User: An isoleucine on one of the target's helices is touched by several binder side chains at once. The target is an anti-sigma factor antagonist from unclassified Verrucomicrobiota, possibly one domain of it, and the binder is a nanobody.

Target sequence: MRGGRKSLIFLIFSEACAKLAQIFYKPRQPNMEITEEKSNDVSIIALNGRLNVTTTADLEKAFNKLFDENCTKILVDCRDLEYISSAGLRVLLAAAKQFKKISGEIALSGLSQNVKQVFEISGFTTIFPIYTTRDEAIKSF

Starting nanobody: QVQLVESGGALVQPGGSLRLSCAASGFELPIDQVRWYRQAPGKEREWVAGMSFDFSHTSYEDSVKGRFTISRDDARNTVYLQMNSLKPEDTAVYYCNVIGDDEYWGQGTQVTVSS

Here is the predicted structure of the unmutated complex.
């Protein structure tokens, strides 16, 4: 019965190996979760966690998907966004330029004071419409 | 490992000036912003000034505009806060804060403005 014992040991090592690979593959930053929602013709991207160089790829993918679908009303809901780096700001700026090509627009909602500070210090509050709540932002389209 | 070391805090009379320094050491990081915060006794920590490196933008809290100036020396990985026309309400521990791929804080330097 050699296969059964090796299979169980392999599964245990495989799980540990996967966790180690995730740690080495991703620098020591927390993950970010992105959820996509729609409200009528407004496409909503909700961000949860930290947006930095290690997590911007998922946001880029979400924007590219919406662009390929010709979505023109984009809300980035930042209520649960804890941190944003310059890399995250660059993704937002690139997306704004991308969507402008199809007469689309991006609005932001729910910036925490700390995240809003990053936008203000970078001069980004003049680039994007920013709303206190998701509902206010949706109504603005 | 990244370390931020603030220095330059002192006791000074009203109307005086101080220059705070924030030196980064360890290894080079992509630095997006450097920010100065302060915390007076019994109060919440508040933002004072900030500089965005990538977007070449500076901003200041209203009560310090015209009195405080943030600047940097890239060769030394050091950021400065020049504080002029100091007032008793500027008394606080001043913290340097760096935004990059992660957020880093110094341990603070005490500024006391008192007769």
């Amino acid at each position: 019965m050699r296969g059964g014992r090796k299979s169980l040991i392999f599964l245990i090592f495989s799980e540990a190996c996967a966790k180690l690979a995730q740690i080495f593959y991703k620098p020591r930053q927390p993950n970010m979760e992105i959820t996509e929602e729609k409200s009528n013709d407004v496409s909503i991207i909700a961000l949860n966690g930290r947006l930095n160089v290690t997590t911007t790829a998922d946001l880029e993918k979400a924007f590219n998907k919406l662009f390929d679908e010709n979505c023109t009303k984009i809300l980035v809901d930042c209520r649960d966004l804890e941190y944003i780096s310059s890399a995250g700001l660059r993704v937002l700026l690139a997306a704004a330029k991308q969507f402008k090509k199809i007469s689309g627009e991006i609005a932001l909602s729910g910036l925490s004071q700390n995240v809003k500070q990053v936008f203000e210090i970078s001069g980004f509050t003049t680039i994007f419409p920013i709303y206190t709540t998701r509902d206010e932002a949706i109504k603005s389209f | 490992q990244v370390q931020l070391v603030e220095s330059g805090g002192a006791l000074v009379q009203p109307g005086g000036s101080l220059r705070l320094s924030c030196a980064a050491s360890g290894f080079e990081l992509p630095i997006d912003q450097v920010r100065w915060y302060r915390q007076a006794p019994g109060k919440e920590r508040e933002w004072v000034a900030g500089m965005s490196f990538d977007f070449s933008h500076t901003s200041y809290e209203d009560s310090v505009k015209g009195r405080f100036t943030i600047s940097r020396d890239d060769a030394r990985n050091t950021v400065y806060l020049q504080m002029n026309s100091l007032k008793p309400e500027d008394t606080a521990v001043y913290y340097c804060n760096v935004i990059g791929d992660d957020e880093y804080w110094g341990q603070g330097t005490q500024v006391t403005v008192s007769s």

How do they fit together?

Expert: All structures and outcomes here are a model's predictions, plausible but never measured. Numbering is sequential along each chain, not by an antibody scheme. That isoleucine is I121, and the binder's Q33, R35, W47, S52 and H57 surround it. The site also includes the target's helical S86, L89 and R90 and its loop residues R50 and Y83. Each step is compared with the working design, the best so far.

User: The first step is G50->L, in the binder's CDR2. What happens?

Expert: Predicted affinity falls sharply. The glycine only grazes the target's I121, and with leucine the model finds no reliable placement. There is probably no room for a bulky side chain, so G50 stays.

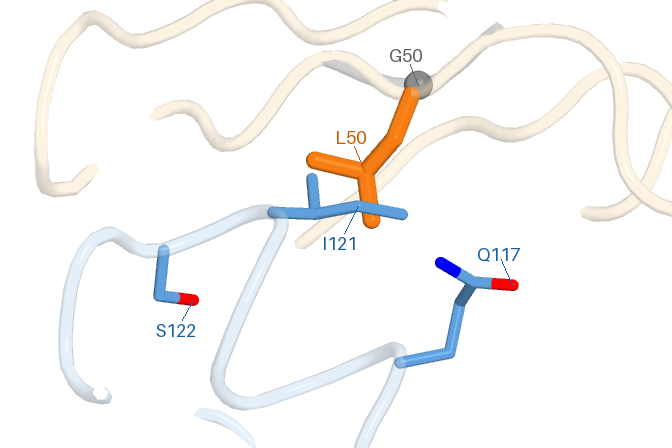
G50->L overlaid on the earlier pose near Q117, I121 and S122, with the old side chain gray, the new one orange and target residues blue. These views use one predicted model apiece and draw its polar contacts as dashes; the discussion ignores those that don't recur across predictions.

User: What about Q33->L, D54->W and D102->Y together?

Expert: That variant is predicted to bind more weakly and is dropped. Q33 hydrogen-bonds to the target's V118 backbone and S122, D54 pairs with its R90, and D102 with its R50. Hydrophobic replacements cannot form those salt bridges, but without a dependable pose no single mutation can be blamed.

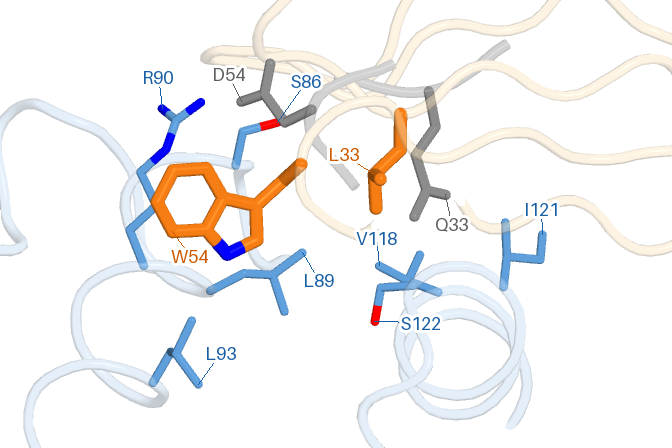
Q33->L and D54->W with target residues including S86, R90, V118 and S122.

User: And G50->V with G100->S in CDR3?

Expert: The pair is computed to be highly unfavorable. G100 normally makes a backbone hydrogen bond to the target's Y83, but this variant has no trustworthy pose. Crowding at binder position 50 would fit the leucine result, though the two mutations are not separated.

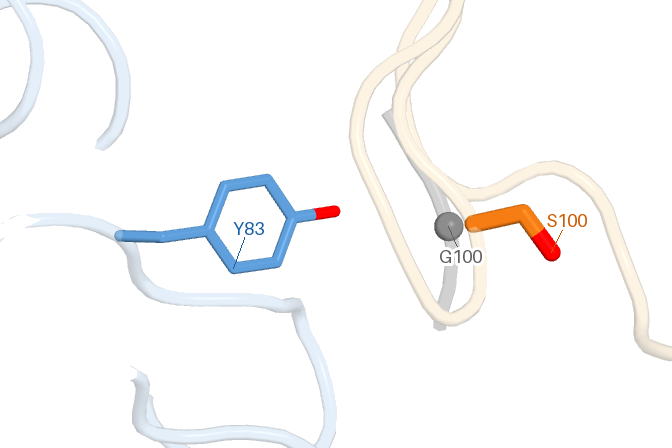
G100->S overlaid on the earlier pose beside the target's Y83.

User: How does R35->D in CDR1 fare?

Expert: It is predicted to weaken binding greatly. R35 hydrogen-bonds to the target's N114 and lies against I121, whereas the aspartate variant cannot be placed confidently. A short acid likely lacks the reach for either contact, and it reverses the charge near the target's E120.

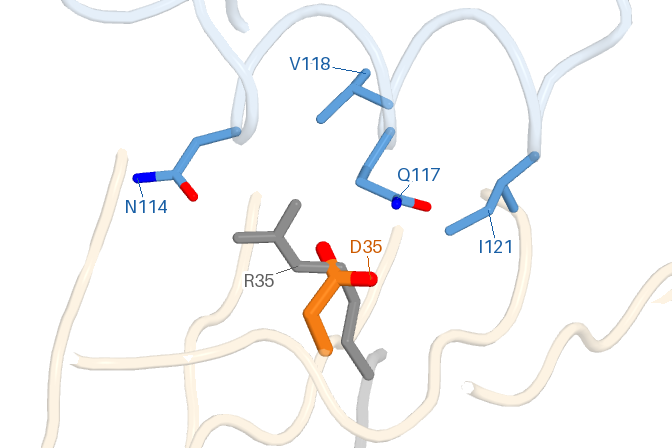
R35->D with the target's N114, Q117, V118 and I121.

User: What does G100->S do alongside D101->E?

Expert: Predicted affinity rises sharply, and this becomes the working design. D101 only skims the target, but E101 forms a salt bridge with its R50, hydrogen-bonds to N52, makes backbone hydrogen bonds with R50 and Y83, and rests against N52 and Y83. S100 gives up the glycine's bond to Y83. The pose shifts, and the binder's D32 trades a bond to the S86 backbone for one to Y83. Glutamate's extra reach is a plausible cause, though neither mutation is tested alone.

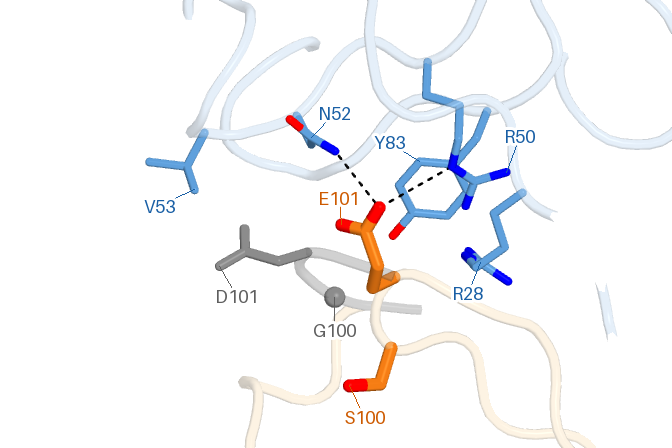
D101->E and G100->S with target residues including R50, N52 and Y83.

User: From there, what about D54->T in CDR2?

Expert: It is inferior by the score, so D54 remains. Threonine still touches the target's S86 but loses aspartate's hydrogen bond to it, and the binder's D32 and R35 rearrange their bonds. A carboxylate may better suit this spot near the target's positive R90.

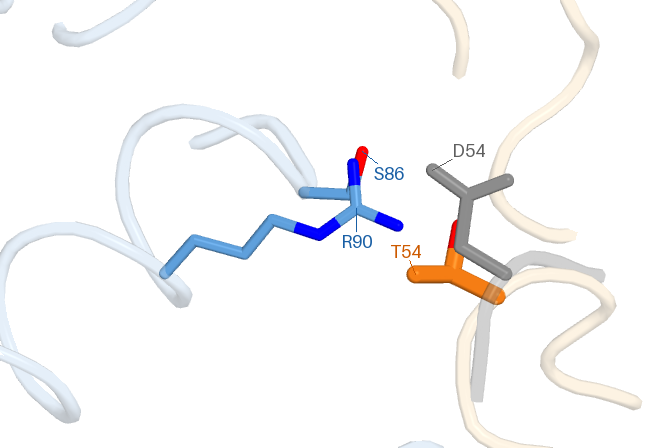
D54->T beside the target's S86 and R90.

User: Suppose the step combines D32->Y, S59->N and D102->N?

Expert: That design is predicted to bind far more weakly. D32 hydrogen-bonds to the target's Y83 and S86, while S59 and D102 make only glancing contact at this stage. No convincing pose emerges. Tyrosine's bulk or the loss of two negative charges could be responsible.

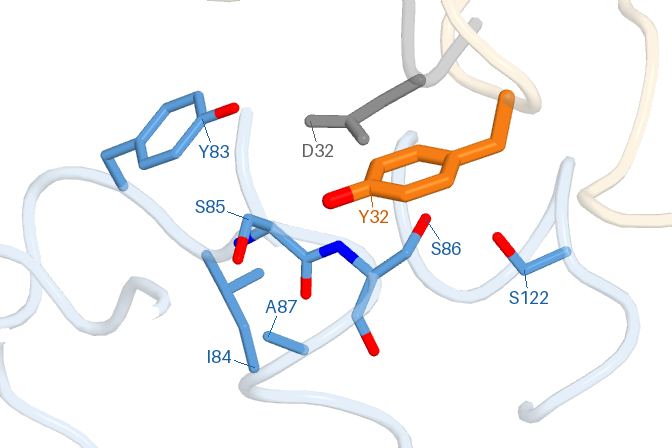
D32->Y overlaid on the earlier pose near the target's Y83, S85 and S86.

User: What comes of D54->A with E101->I?

Expert: Predicted affinity falls, and neither is kept. A54 makes a backbone hydrogen bond to the target's R90 but loses the bond to S86. I101 merely brushes the loops where glutamate has its salt bridge and hydrogen bonds. Both mutations remove an acid from polar surroundings, so either may contribute.

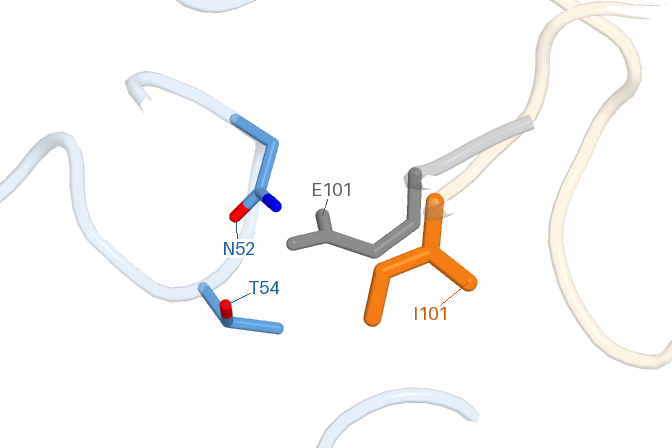
E101->I near the target's N52 and T54, with the old binder overlaid on the new pose.

User: And D32->N with Q33->R, both in CDR1?

Expert: Together they are computed to be strongly unfavorable, and the model cannot settle on a pose. Asparagine removes the charge that D32 brings to the target's Y83 and S86. Arginine may be too large for Q33's place against V118, I121 and S122. Their separate effects are unknown.

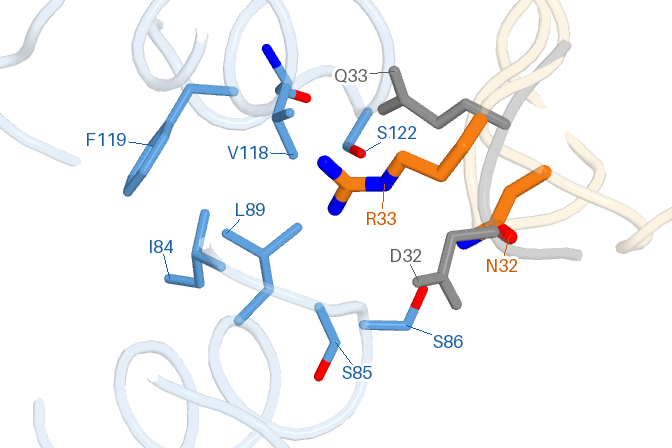
Q33->R and D32->N overlaid on the earlier pose near the target's S85, S86, V118 and S122.

User: What is the effect of S59->Y in CDR2?

Expert: This mutation is predicted to weaken binding severely. Serine lightly touches the target's E120 and I121, and tyrosine leaves no credible pose. As at binder position 50, a light contact may not mean there is space to fill.

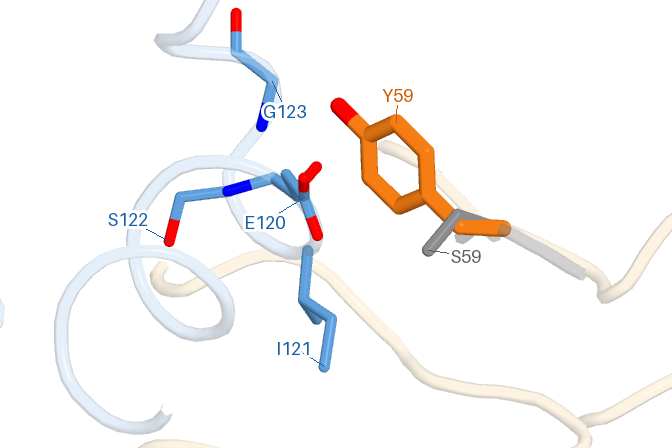
S59->Y overlaid on the earlier pose beside the target's E120 through G123.

User: How about D32->E alone?

Expert: It is predicted to bind more tightly and becomes the working design. Glutamate gives up the hydrogen bond to the target's Y83, but bonds to both the backbone and side chain of S86 while still resting on S85. The binder's D102 also regains its salt bridge with the target's R50. The longer acid probably reaches the start of this helix more comfortably, where exposed backbone amides tend to welcome negative charge.

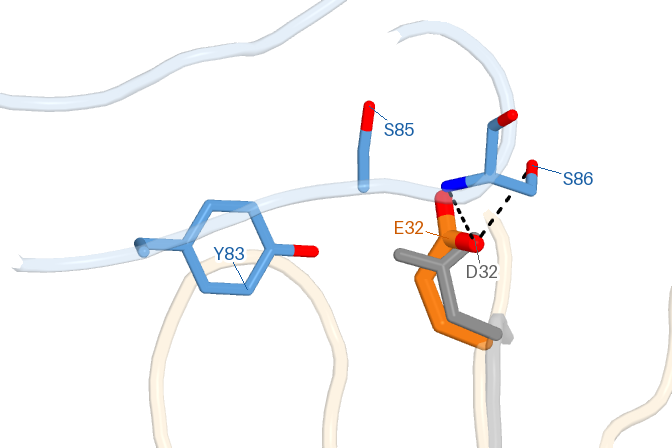
D32->E with the target's Y83, S85 and S86.

User: What does S52->A do in CDR2?

Expert: Predicted affinity is about unchanged, so serine stays. Both side chains sit against the target's I121 and S122, which suggests the hydroxyl adds little. The salt bridge from the binder's D102 disappears without evident cost.

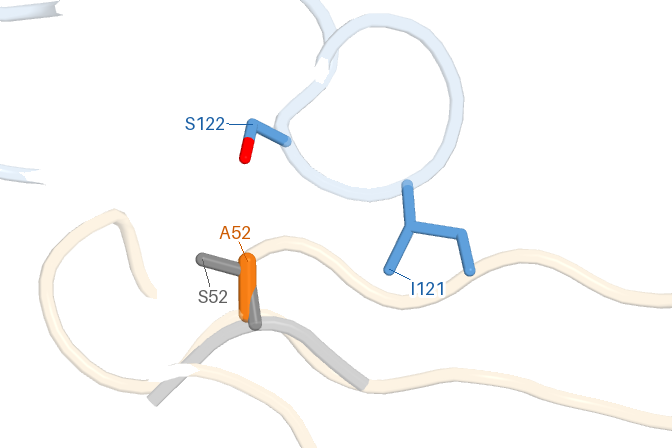
S52->A against the target's I121 and S122.

User: And H57->S, in the same loop?

Expert: It is far inferior by the score. Serine keeps the hydrogen bond to the target's I121 backbone but loses the ring's packing on I121, S122 and G123. The pose shifts, and the binder's E101 no longer lies against the target's R50. In this design, the ring may help hold the binder's orientation.

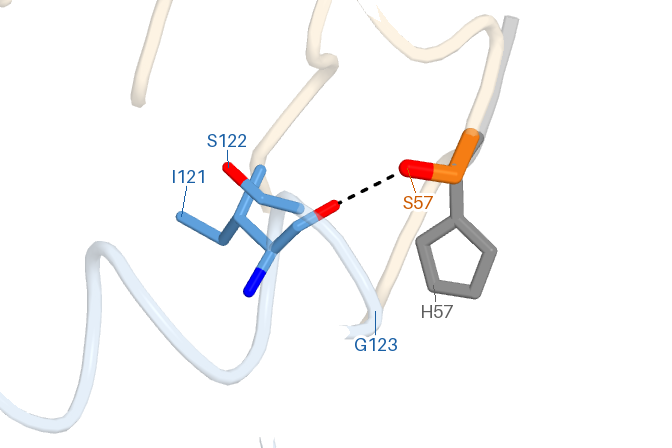
H57->S near the target's I121, S122 and G123, with the old binder overlaid on the new pose.

User: What happens with F55->Y, also in CDR2?

Expert: Predicted affinity falls steeply. F55 nestles among the target's S86, L89, R90 and F124, while the tyrosine variant has no reliable pose. The added hydroxyl likely finds too little room in this partly hydrophobic pocket.

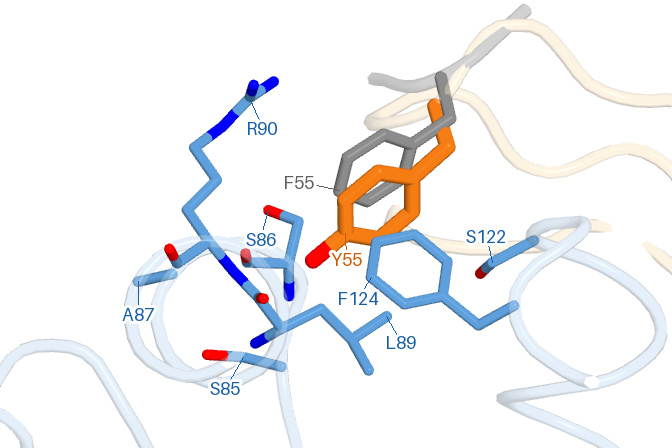
F55->Y overlaid on the earlier pose among target residues including S86, L89, R90 and F124.

User: What if S52->A is combined with S56->G and I99->L?

Expert: The combination is computed to be favorable, and all three enter the working design. L99 packs against the target's Y83, which isoleucine only grazes. A52 keeps serine's contacts, position 56 has no stable target contact before or after, and the binder's R35 lets go of Q117. Since S52->A alone is neutral, leucine's fit or glycine's backbone freedom may explain the gain.

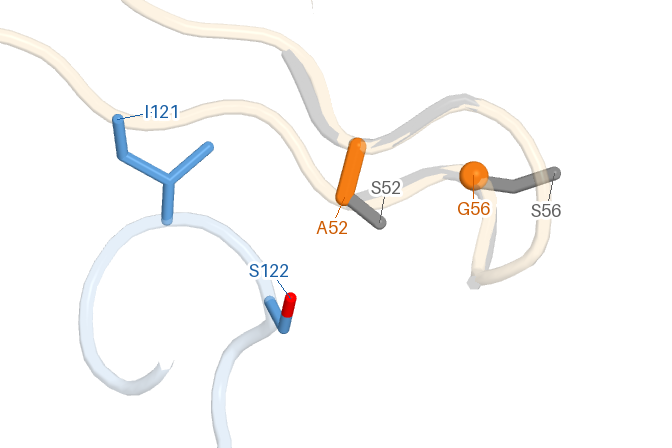
S52->A and S56->G near the target's I121 and S122.

User: How does H57->S fare in this design?

Expert: It is about level by the score, and H57 is retained. Serine again bonds to the target's I121 backbone, but now also touches S122, and the pose holds. The ring's value seems to depend on its surroundings, perhaps the changes at binder positions 52 and 56. The contacts do not fully explain the difference.

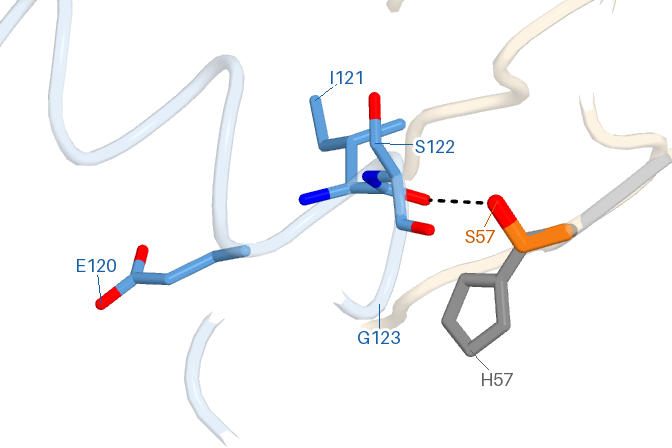
H57->S beside the target's E120 through G123.

User: And F55->N with E103->R in CDR3?

Expert: Predicted binding is essentially the same, so the working design stands. N55 exchanges the ring's broad packing for a hydrogen bond to the target's S122 backbone. R103 bonds to and rests on N114, which glutamate scarcely reaches. The binder's R35 regains its bond to Q117, while D54 loses its bond to S86. Gains may offset losses, so this does not show that F55 is dispensable.

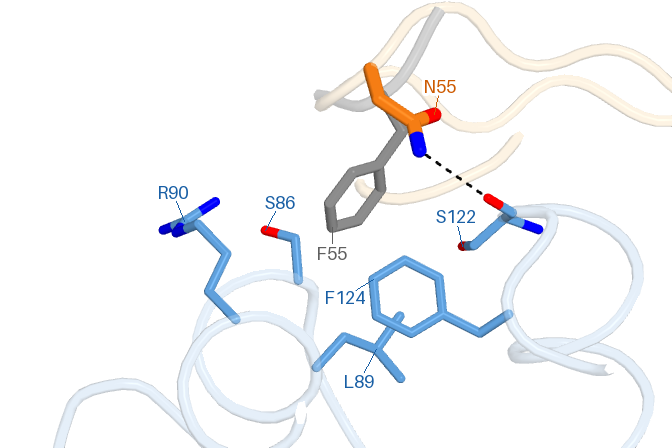
F55->N among the target's S86, L89, R90, S122 and F124.

User: Which design comes out best overall?

Expert: The one carrying D32->E, S52->A, S56->G, I99->L, G100->S and D101->E. It is predicted to bind far more tightly than the start, with a confidently modelled interface.

Final sequence: QVQLVESGGALVQPGGSLRLSCAASGFELPIEQVRWYRQAPGKEREWVAGMAFDFGHTSYEDSVKGRFTISRDDARNTVYLQMNSLKPEDTAVYYCNVLSEDEYWGQGTQVTVSS

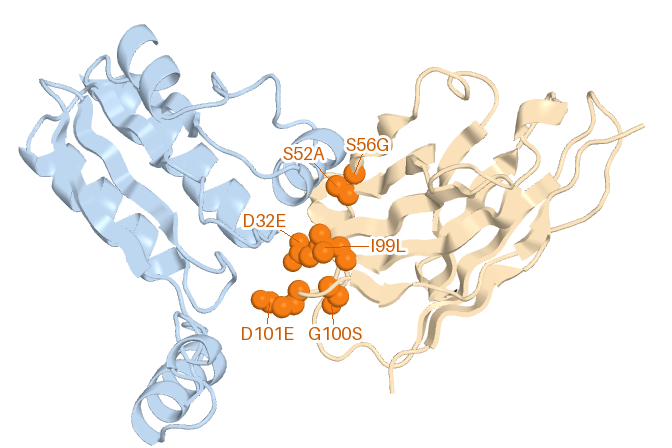
The final complex, with the target pale blue, the binder pale orange and side chains differing from the start as orange spheres.

User: So what does this target want from a binder?

Expert: The predictions favor a close fit around the target's I121 and S122. The binder's Q33, R35, W47, A52 and H57 supply it, with glycine at 50 and small residues at 52 and 59. F55 fills the pocket by the target's L89 and F124, and L99 lies on Y83.

They also favor acids that reach polar partners: the binder's E32 at the target's S86, D54 at S86 and R90, and E101 at R50 and N52. D102 pairs with the target's R50 too, though less consistently.

They argue against bulk at binder positions 50 and 59, tyrosine at 55 and aspartate at 35. Variants that remove the acid at 32, 54 or 101 also fare worse, though only 54 is tested alone. Shrinking H57 is risky, since it is tolerated in one design and costly in another.